Mutating a nanobody against a Streptomyces crystallin-domain protein

The target is a beta/gamma crystallin 'Greek key' domain-containing protein from Streptomyces.

Target sequence: MRIRRTLRTAITSTVMTGVFVLGTGVASASSFLSWEGPQNTGRAKEVFACGCNNIDPNFRAAYRFKHTGQDATMYNQDNCQGQSHFTFHGSQESRDPFGWRSVFFHC

Starting nanobody, numbered sequentially rather than by an antibody scheme: EVQLVESGGGVVQPGGSLRLSCAASGFTLSDYSMSWVRQAPGKGPEWVSWINGVNGKTFYADSVKGRFTISRDNSKNTLYLQMNSLRPEDTALYYCARDSRGPGPRGYDYSSQGTLVTVSS

Modelled complex:
């Protein structure tokens, strides 16, 4: 059940043409959820801002990428630096740890 | 040379306890996340427990939560799995594995040979 999160961009500039709201960037419809432990154990964190998002180093033990509009490019360094490793063109998940440190949503 | 050598397996009755050890050499154990994995006869590998190398936080598969405890002794460079309240379905080859710190999707880059745990009357 993801209906409430998909259109949070109404607070940012996209819904309010030419106007930016304080303190937030444009959110993508796609999102990257990651967990503290393997097999989706422990707490989870989610990132969904357009452009670059760093992934918490303690939340890299499982992931779920939900593709609902934007592709996401994964990087092995913070701040989407260096050569990209992989680009998601569709939803995918893994219950195993990963080494990506940042994700870029292509809005 | 990285090596992981496990010990402590054996035959135990249901309800019993065992402690498995995994001695690491060639690297500092606390610099890596570490797992225990088991493989029952005729089945694929099943993740059992994991300890985060950065913050030491521990996680368990639902099937063992509350019964098994992962720990490490950094002075001995050794990982442990305390297994309590053992059941016949815990019968498996148990091995420890070092989580890869490599890029992208990752698995384990080194694992031990495994020690057999048999839970039977």
């Amino acid at each position: 059940m993801r209906i409430r999160r998909t259109l949070r961009t109404a607070i940012t500039s996209t819904v309010m043409t030419g106007v930016f709201v304080l303190g937030t960037g444009v959110a993508s419809a796609s999102s990257f959820l990651s967990w503290e432990g393997p097999q989706n154990t422990g707490r989870a964190k989610e990132v969904f801002a357009c452009g670059c998002n760093n992934i918490d180093p303690n939340f890299r033990a499982a992931y779920r990428f939900k593709h609902t509009g934007q592709d996401a490019t994964m990087y092995n360094q913070d701040n989407c630096q260096g050569q990209s490793h992989f680009t998601f063109h569709g939803s995918q998940e893994s219950r195993d740890p990963f080494g990506w440190r940042s994700v870029f949503f292509h809005c | 040379e990285v090596q992981l050598v496990e010990s402590g397996g054996g035959v135990v009755q249901p309800g019993g306890s065992l402690r498995l050890s995994c001695a690491a050499s060639g690297f500092t154990l606390s610099d890596y996340s570490m797992s225990w994995v088991r493989q029952a006869p005729g089945k694929g590998p099943e993740w059992v427990s994991w300890i985060n190398g950065v913050n030491g936080k521990t996680f368990y598969a639902d099937s063992v939560k509350g019964r098994f405890t992962i720990s490490r002794d950094n002075s001995k460079n050794t990982l442990y799995l305390q297994m309590n309240s053992l059941r016949p379905e815990d019968t498996a080859l148990y091995y420890c594995a070092r989580d890869s710190r490599g890029p992208g999707p990752r698995g384990y880059d080194y694992s031990s040979q495994g020690t057999l745990v048999t839970v039977s009357s």

All structures and binding outcomes here are computed predictions, not measurements.

What does N to R at position 52 do to binding? In the starting binder, our first reference, this CDR2 residue only grazes target N58.

Result: A predicted improvement, and this variant becomes the reference. R52 lies against target N58 and hydrogen-bonds to the backbones of target E36 and N58, probably thanks to its longer reach. Binder N55 also gains a hydrogen bond to target N58.

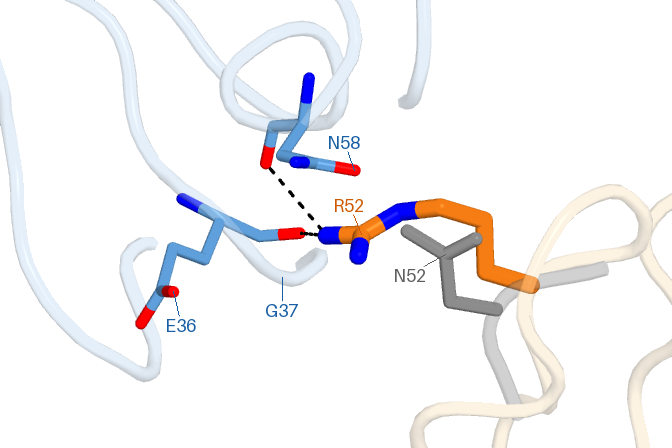
N to R at position 52 near target E36, G37 and N58, with the old side chain gray, the new one orange and target residues blue. Each close-up shows one of several predicted models, with close polar atoms joined by dashes; the text counts only contacts that most of the models share.

Is G to N at position 104 worth making? The binder's glycine lightly brushes target H85 and P97 through W100.

Result: Probably not; binding is predicted to fall sharply. N104 meets target H85 and W100, but neighboring binder P105 loses target Y63, S94 and W100. The added side chain may displace the loop.

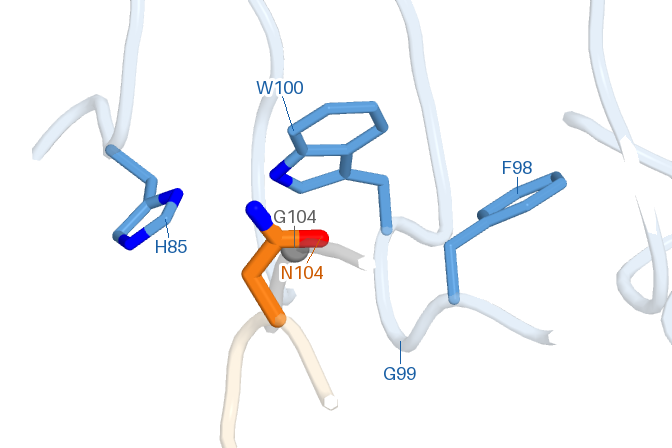
G to N at position 104, with target H85, F98, G99 and W100.

Would binding suffer with W to F at position 50? This CDR2 tryptophan rests against target G37, P38, A61 and P97.

Result: Yes, predicted binding suffers badly. F50 keeps only target P38, suggesting that the smaller ring cannot span the patch.

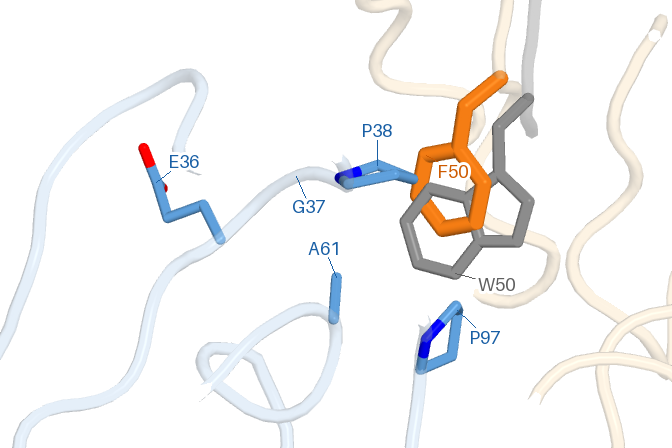
W to F at position 50, with target G37, P38, A61 and P97.

What comes of F to N at position 59? The binder's ring covers target loop residues E36, G37, T41 and G42.

Result: A large predicted reduction, with no reliable bound arrangement. A small polar amide probably cannot replace a flat ring lying across these glycines.

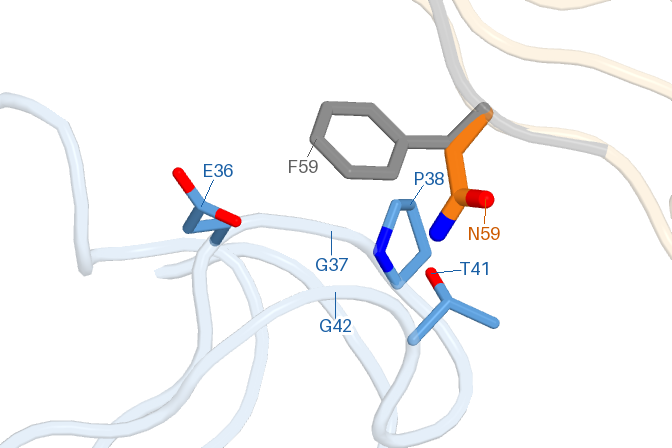
F to N at position 59, overlaid on the reference pose beside target E36, G37, T41 and G42.

Is it worth pairing F to L at position 59 with R to G at position 106? Binder F59 covers that same loop, while R106 contacts target P97 and F98 and hydrogen-bonds to their backbones.

Result: Probably not; a steep fall in binding is expected, and the binder's placement becomes uncertain. Both mutations remove contact surface, so either could be responsible.

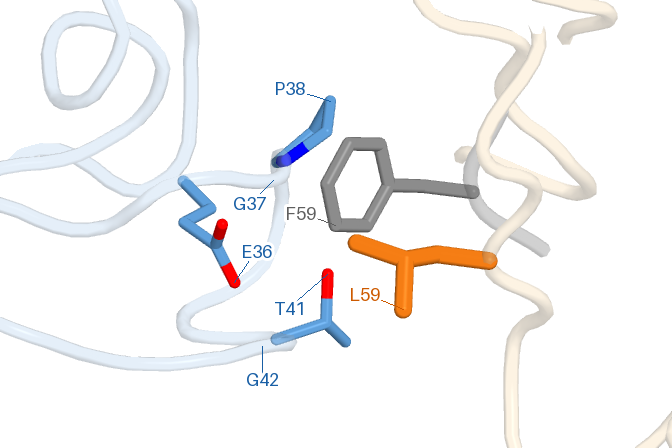
F to L at position 59, with target E36, G37, T41 and G42.

Would G to L at position 104 hurt binding? The reference glycine only skims target H85 and P97 through W100.

Result: Yes, a large loss is predicted. L104 contacts target H85, but as with asparagine, the bulk seems ill suited to this part of the loop.

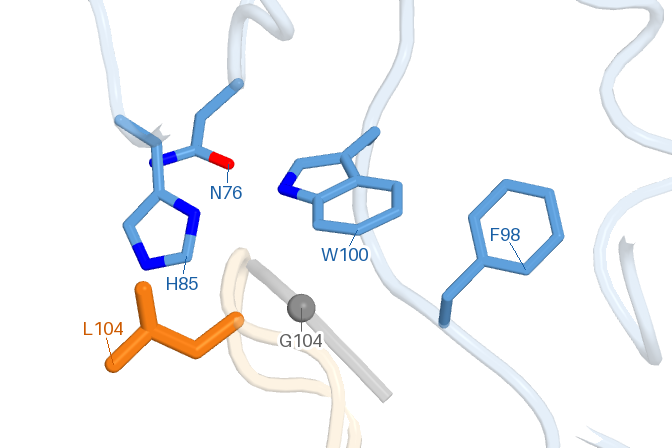
G to L at position 104, with target N76, H85, F98 and W100.

What is the outcome of F to G at position 59, where the binder's ring lies over target E36, G37, T41 and G42?

Result: A large reduction in predicted binding, without a dependable pose. Losing the whole side chain likely removes an anchor.

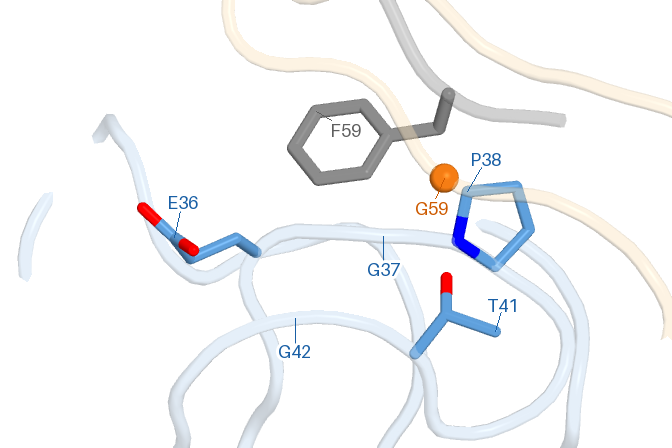
F to G at position 59, with target E36, G37, T41 and G42.

Is D to A at position 99 worthwhile? This binder CDR3 aspartate makes marginal contact with target P97.

Result: Probably not; binding is predicted to fall. A99 settles against target P97, and binder R52 trades its hydrogen bond to the backbone of target E36 for a salt bridge. Binder N55 and P103 lose target N58 and H85, respectively, which may outweigh the gains.

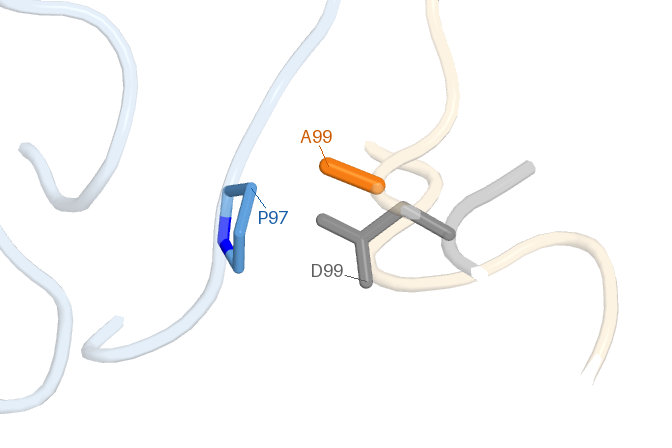
D to A at position 99, with target P97.

Would binding suffer with V to S at position 54 plus F to Y at position 59? Binder V54 has no lasting target contact, and F59 covers target E36, G37, T41 and G42.

Result: No, binding is predicted to improve, and both mutations enter the reference. Y59 keeps the ring's contacts, while S54 stays off the target. The contacts do not explain the gain, and neither mutation can be credited alone.

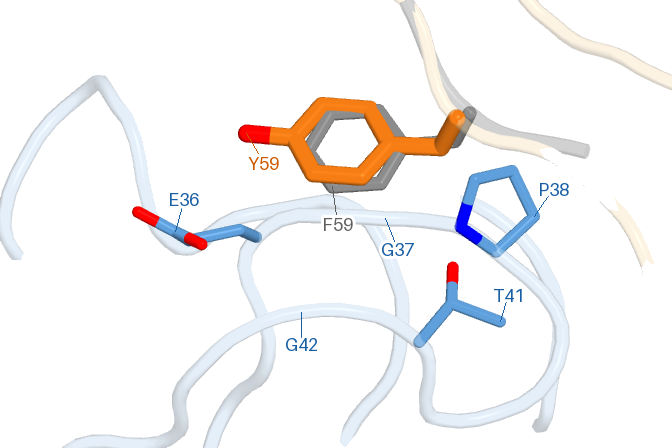
F to Y at position 59, with target E36, G37, T41 and G42.

What follows from G to R at position 102 with G to A at position 104? Binder G102 grazes target G99, and G104 shares a backbone hydrogen bond with it.

Result: A predicted reduction in binding. R102 still only grazes target G99, while A104 loses the hydrogen bond and leans on target W100. Earlier variants cast suspicion on position 104, but this pair does not isolate it.

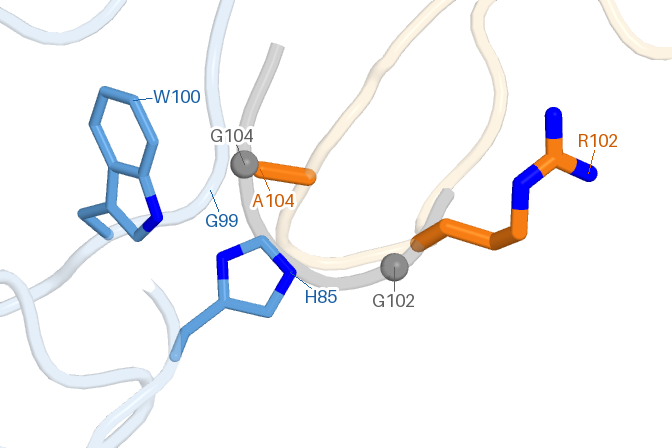
G to R at position 102 and G to A at position 104, with target H85, G99 and W100.

Is G to S at position 104 worth trying, given the glycine's backbone hydrogen bond to target G99?

Result: Probably not; weaker binding is expected. S104 hydrogen-bonds to target N76, H85, G99 and W100, yet binder P103 and P105 lose target H85 and W100, and binder N55 loses target N58. Even a small side chain appears to unsettle its neighbors.

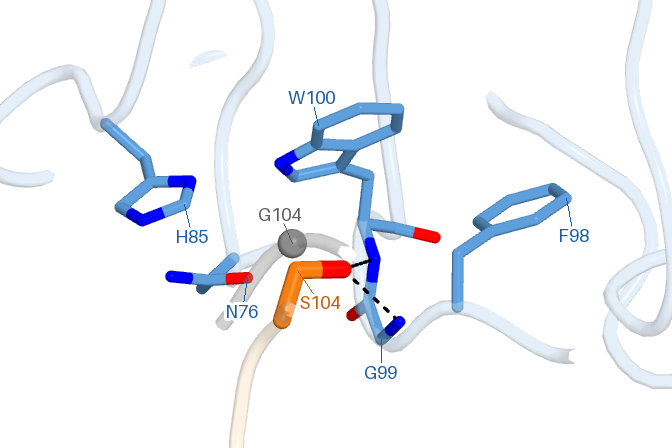
G to S at position 104, with target N76, H85, G99 and W100.

Would G to N at position 104 hurt the current reference, where the glycine bonds to the backbone of target G99?

Result: Yes, predicted binding again drops sharply. N104 contacts target H85 and F98 through W100, but binder R106 loses its backbone bond to target P97, and binder N55 its bond to target N58. Accommodating asparagine seems to cost more than it adds.

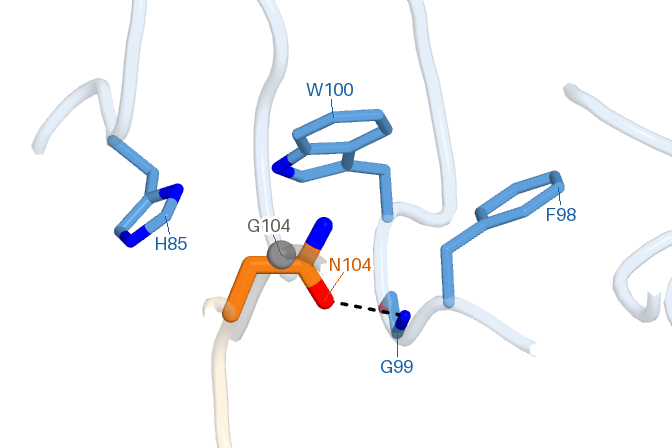
G to N at position 104, with target H85, F98, G99 and W100.

What happens with Y to F at position 59 and G to Y at position 102? Binder Y59 covers target E36, G37, T41 and G42, and binder G102 brushes target G99.

Result: A large predicted reduction in binding. Both positions keep their contacts, but binder R106 loses target P97 and binder N55 loses target N58. Since F59 serves in earlier references, Y102 is the likelier cause, though it is not tested alone.

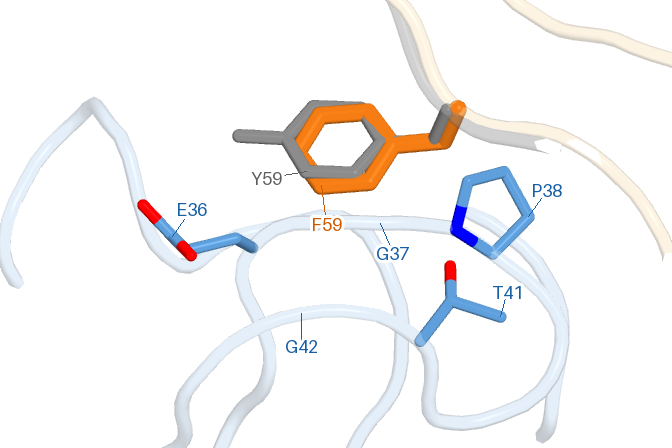
Y to F at position 59, with target E36, G37, T41 and G42.

Is G to H at position 107 worth making? This binder glycine has no consistent contact with the target.

Result: Probably, yes. A gain in binding is predicted, and the variant becomes the reference. H107 makes no stable contact either, so the interface offers no explanation; an effect on loop shape is possible.

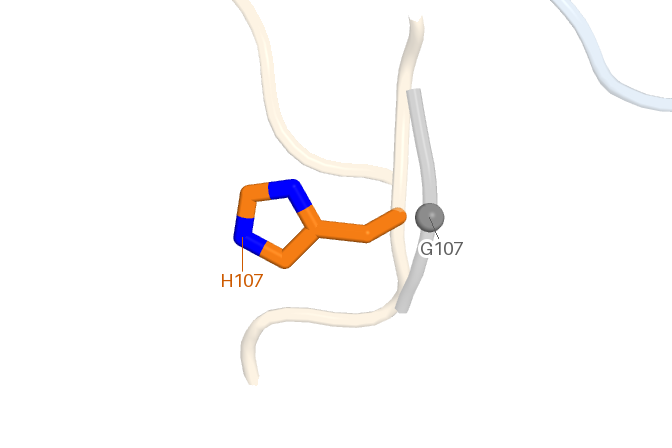
G to H at position 107, with no target residue close enough to draw.

Would binding suffer with N to H at position 55, where the binder's asparagine hydrogen-bonds to target N58?

Result: Yes, a severe loss is predicted. H55 scarcely contacts target N58, and a salt bridge regained between binder K57 and target E36 does not compensate. The ring probably cannot match the amide's bonding geometry.

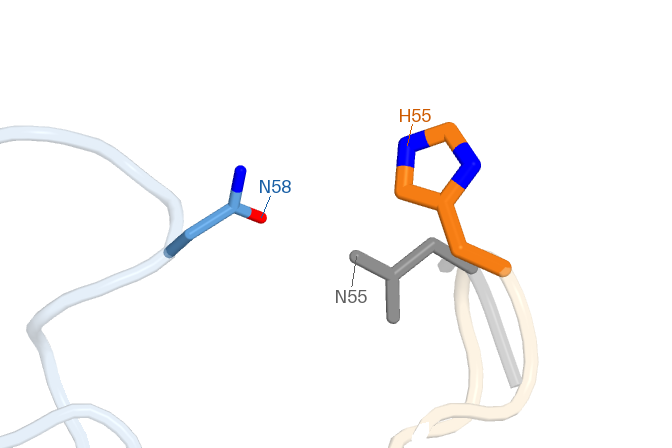
N to H at position 55, with target N58.

What is the effect of R to V at position 101? This binder arginine has no regular partner on the target.

Result: No meaningful shift in predicted binding, so the reference keeps R101. Valine also stays clear of the target, which likely explains the tolerance.

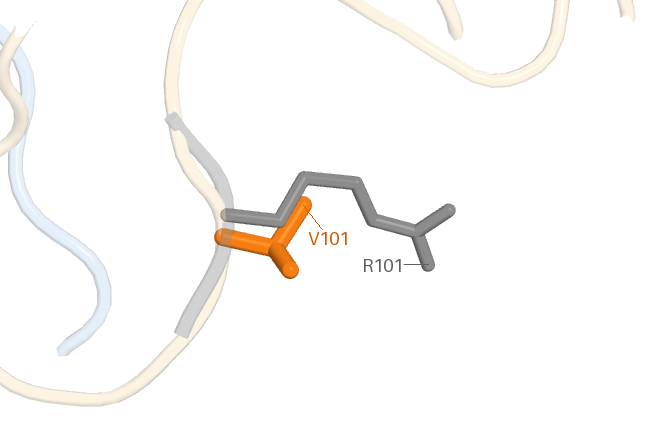
R to V at position 101, with no target residue close enough to draw.

Is D to I at position 99 worth combining with G to E at position 104? Binder D99 grazes target P97, and the backbone of binder G104 hydrogen-bonds to target N76 and G99.

Result: Probably not; predicted binding falls steeply, and no trustworthy pose emerges. Other substitutions at each position also lose ground, so both may contribute.

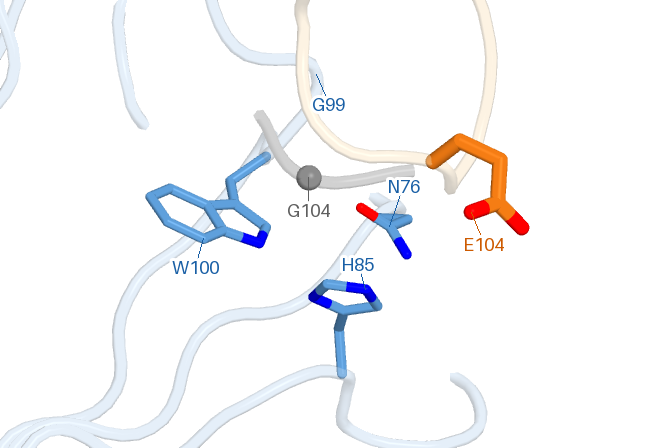
G to E at position 104, overlaid on the reference pose beside target N76, H85, G99 and W100.

The best design overall carries N to R at position 52, V to S at position 54, F to Y at position 59 and G to H at position 107. It is predicted to bind far better than the start, with a confidently modelled interface.

Final sequence: EVQLVESGGGVVQPGGSLRLSCAASGFTLSDYSMSWVRQAPGKGPEWVSWIRGSNGKTYYADSVKGRFTISRDNSKNTLYLQMNSLRPEDTALYYCARDSRGPGPRHYDYSSQGTLVTVSS

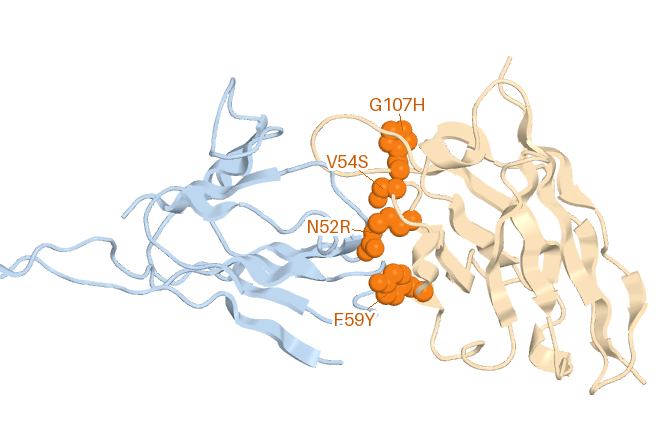
The final complex, with the target pale blue, the binder pale orange and side chains that differ from the start as orange spheres.

What does this target want from a binder? The predictions favor broad aromatic side chains over its loop from E36 to G42, supplied by binder W47, W50 and Y59 or F59. Beside them, they favor a long hydrogen-bond donor, binder R52, reaching the target backbone, and a compact amide, binder N55, meeting target N58.

On the other patch, they favor binder P103 against target N76 and H85, binder P105 against target W100, and binder R106 along target P97 and F98. Between the prolines, glycine at 104 suits close backbone bonding. Binder D99 and H107 are also favored, despite little or no direct contact.

The predictions argue against shrinking the rings at binder positions 50 and 59, putting histidine at 55, or adding a side chain at 104, and less certainly against bulk at 102. A mutation's new contacts count for little when established ones are lost around it.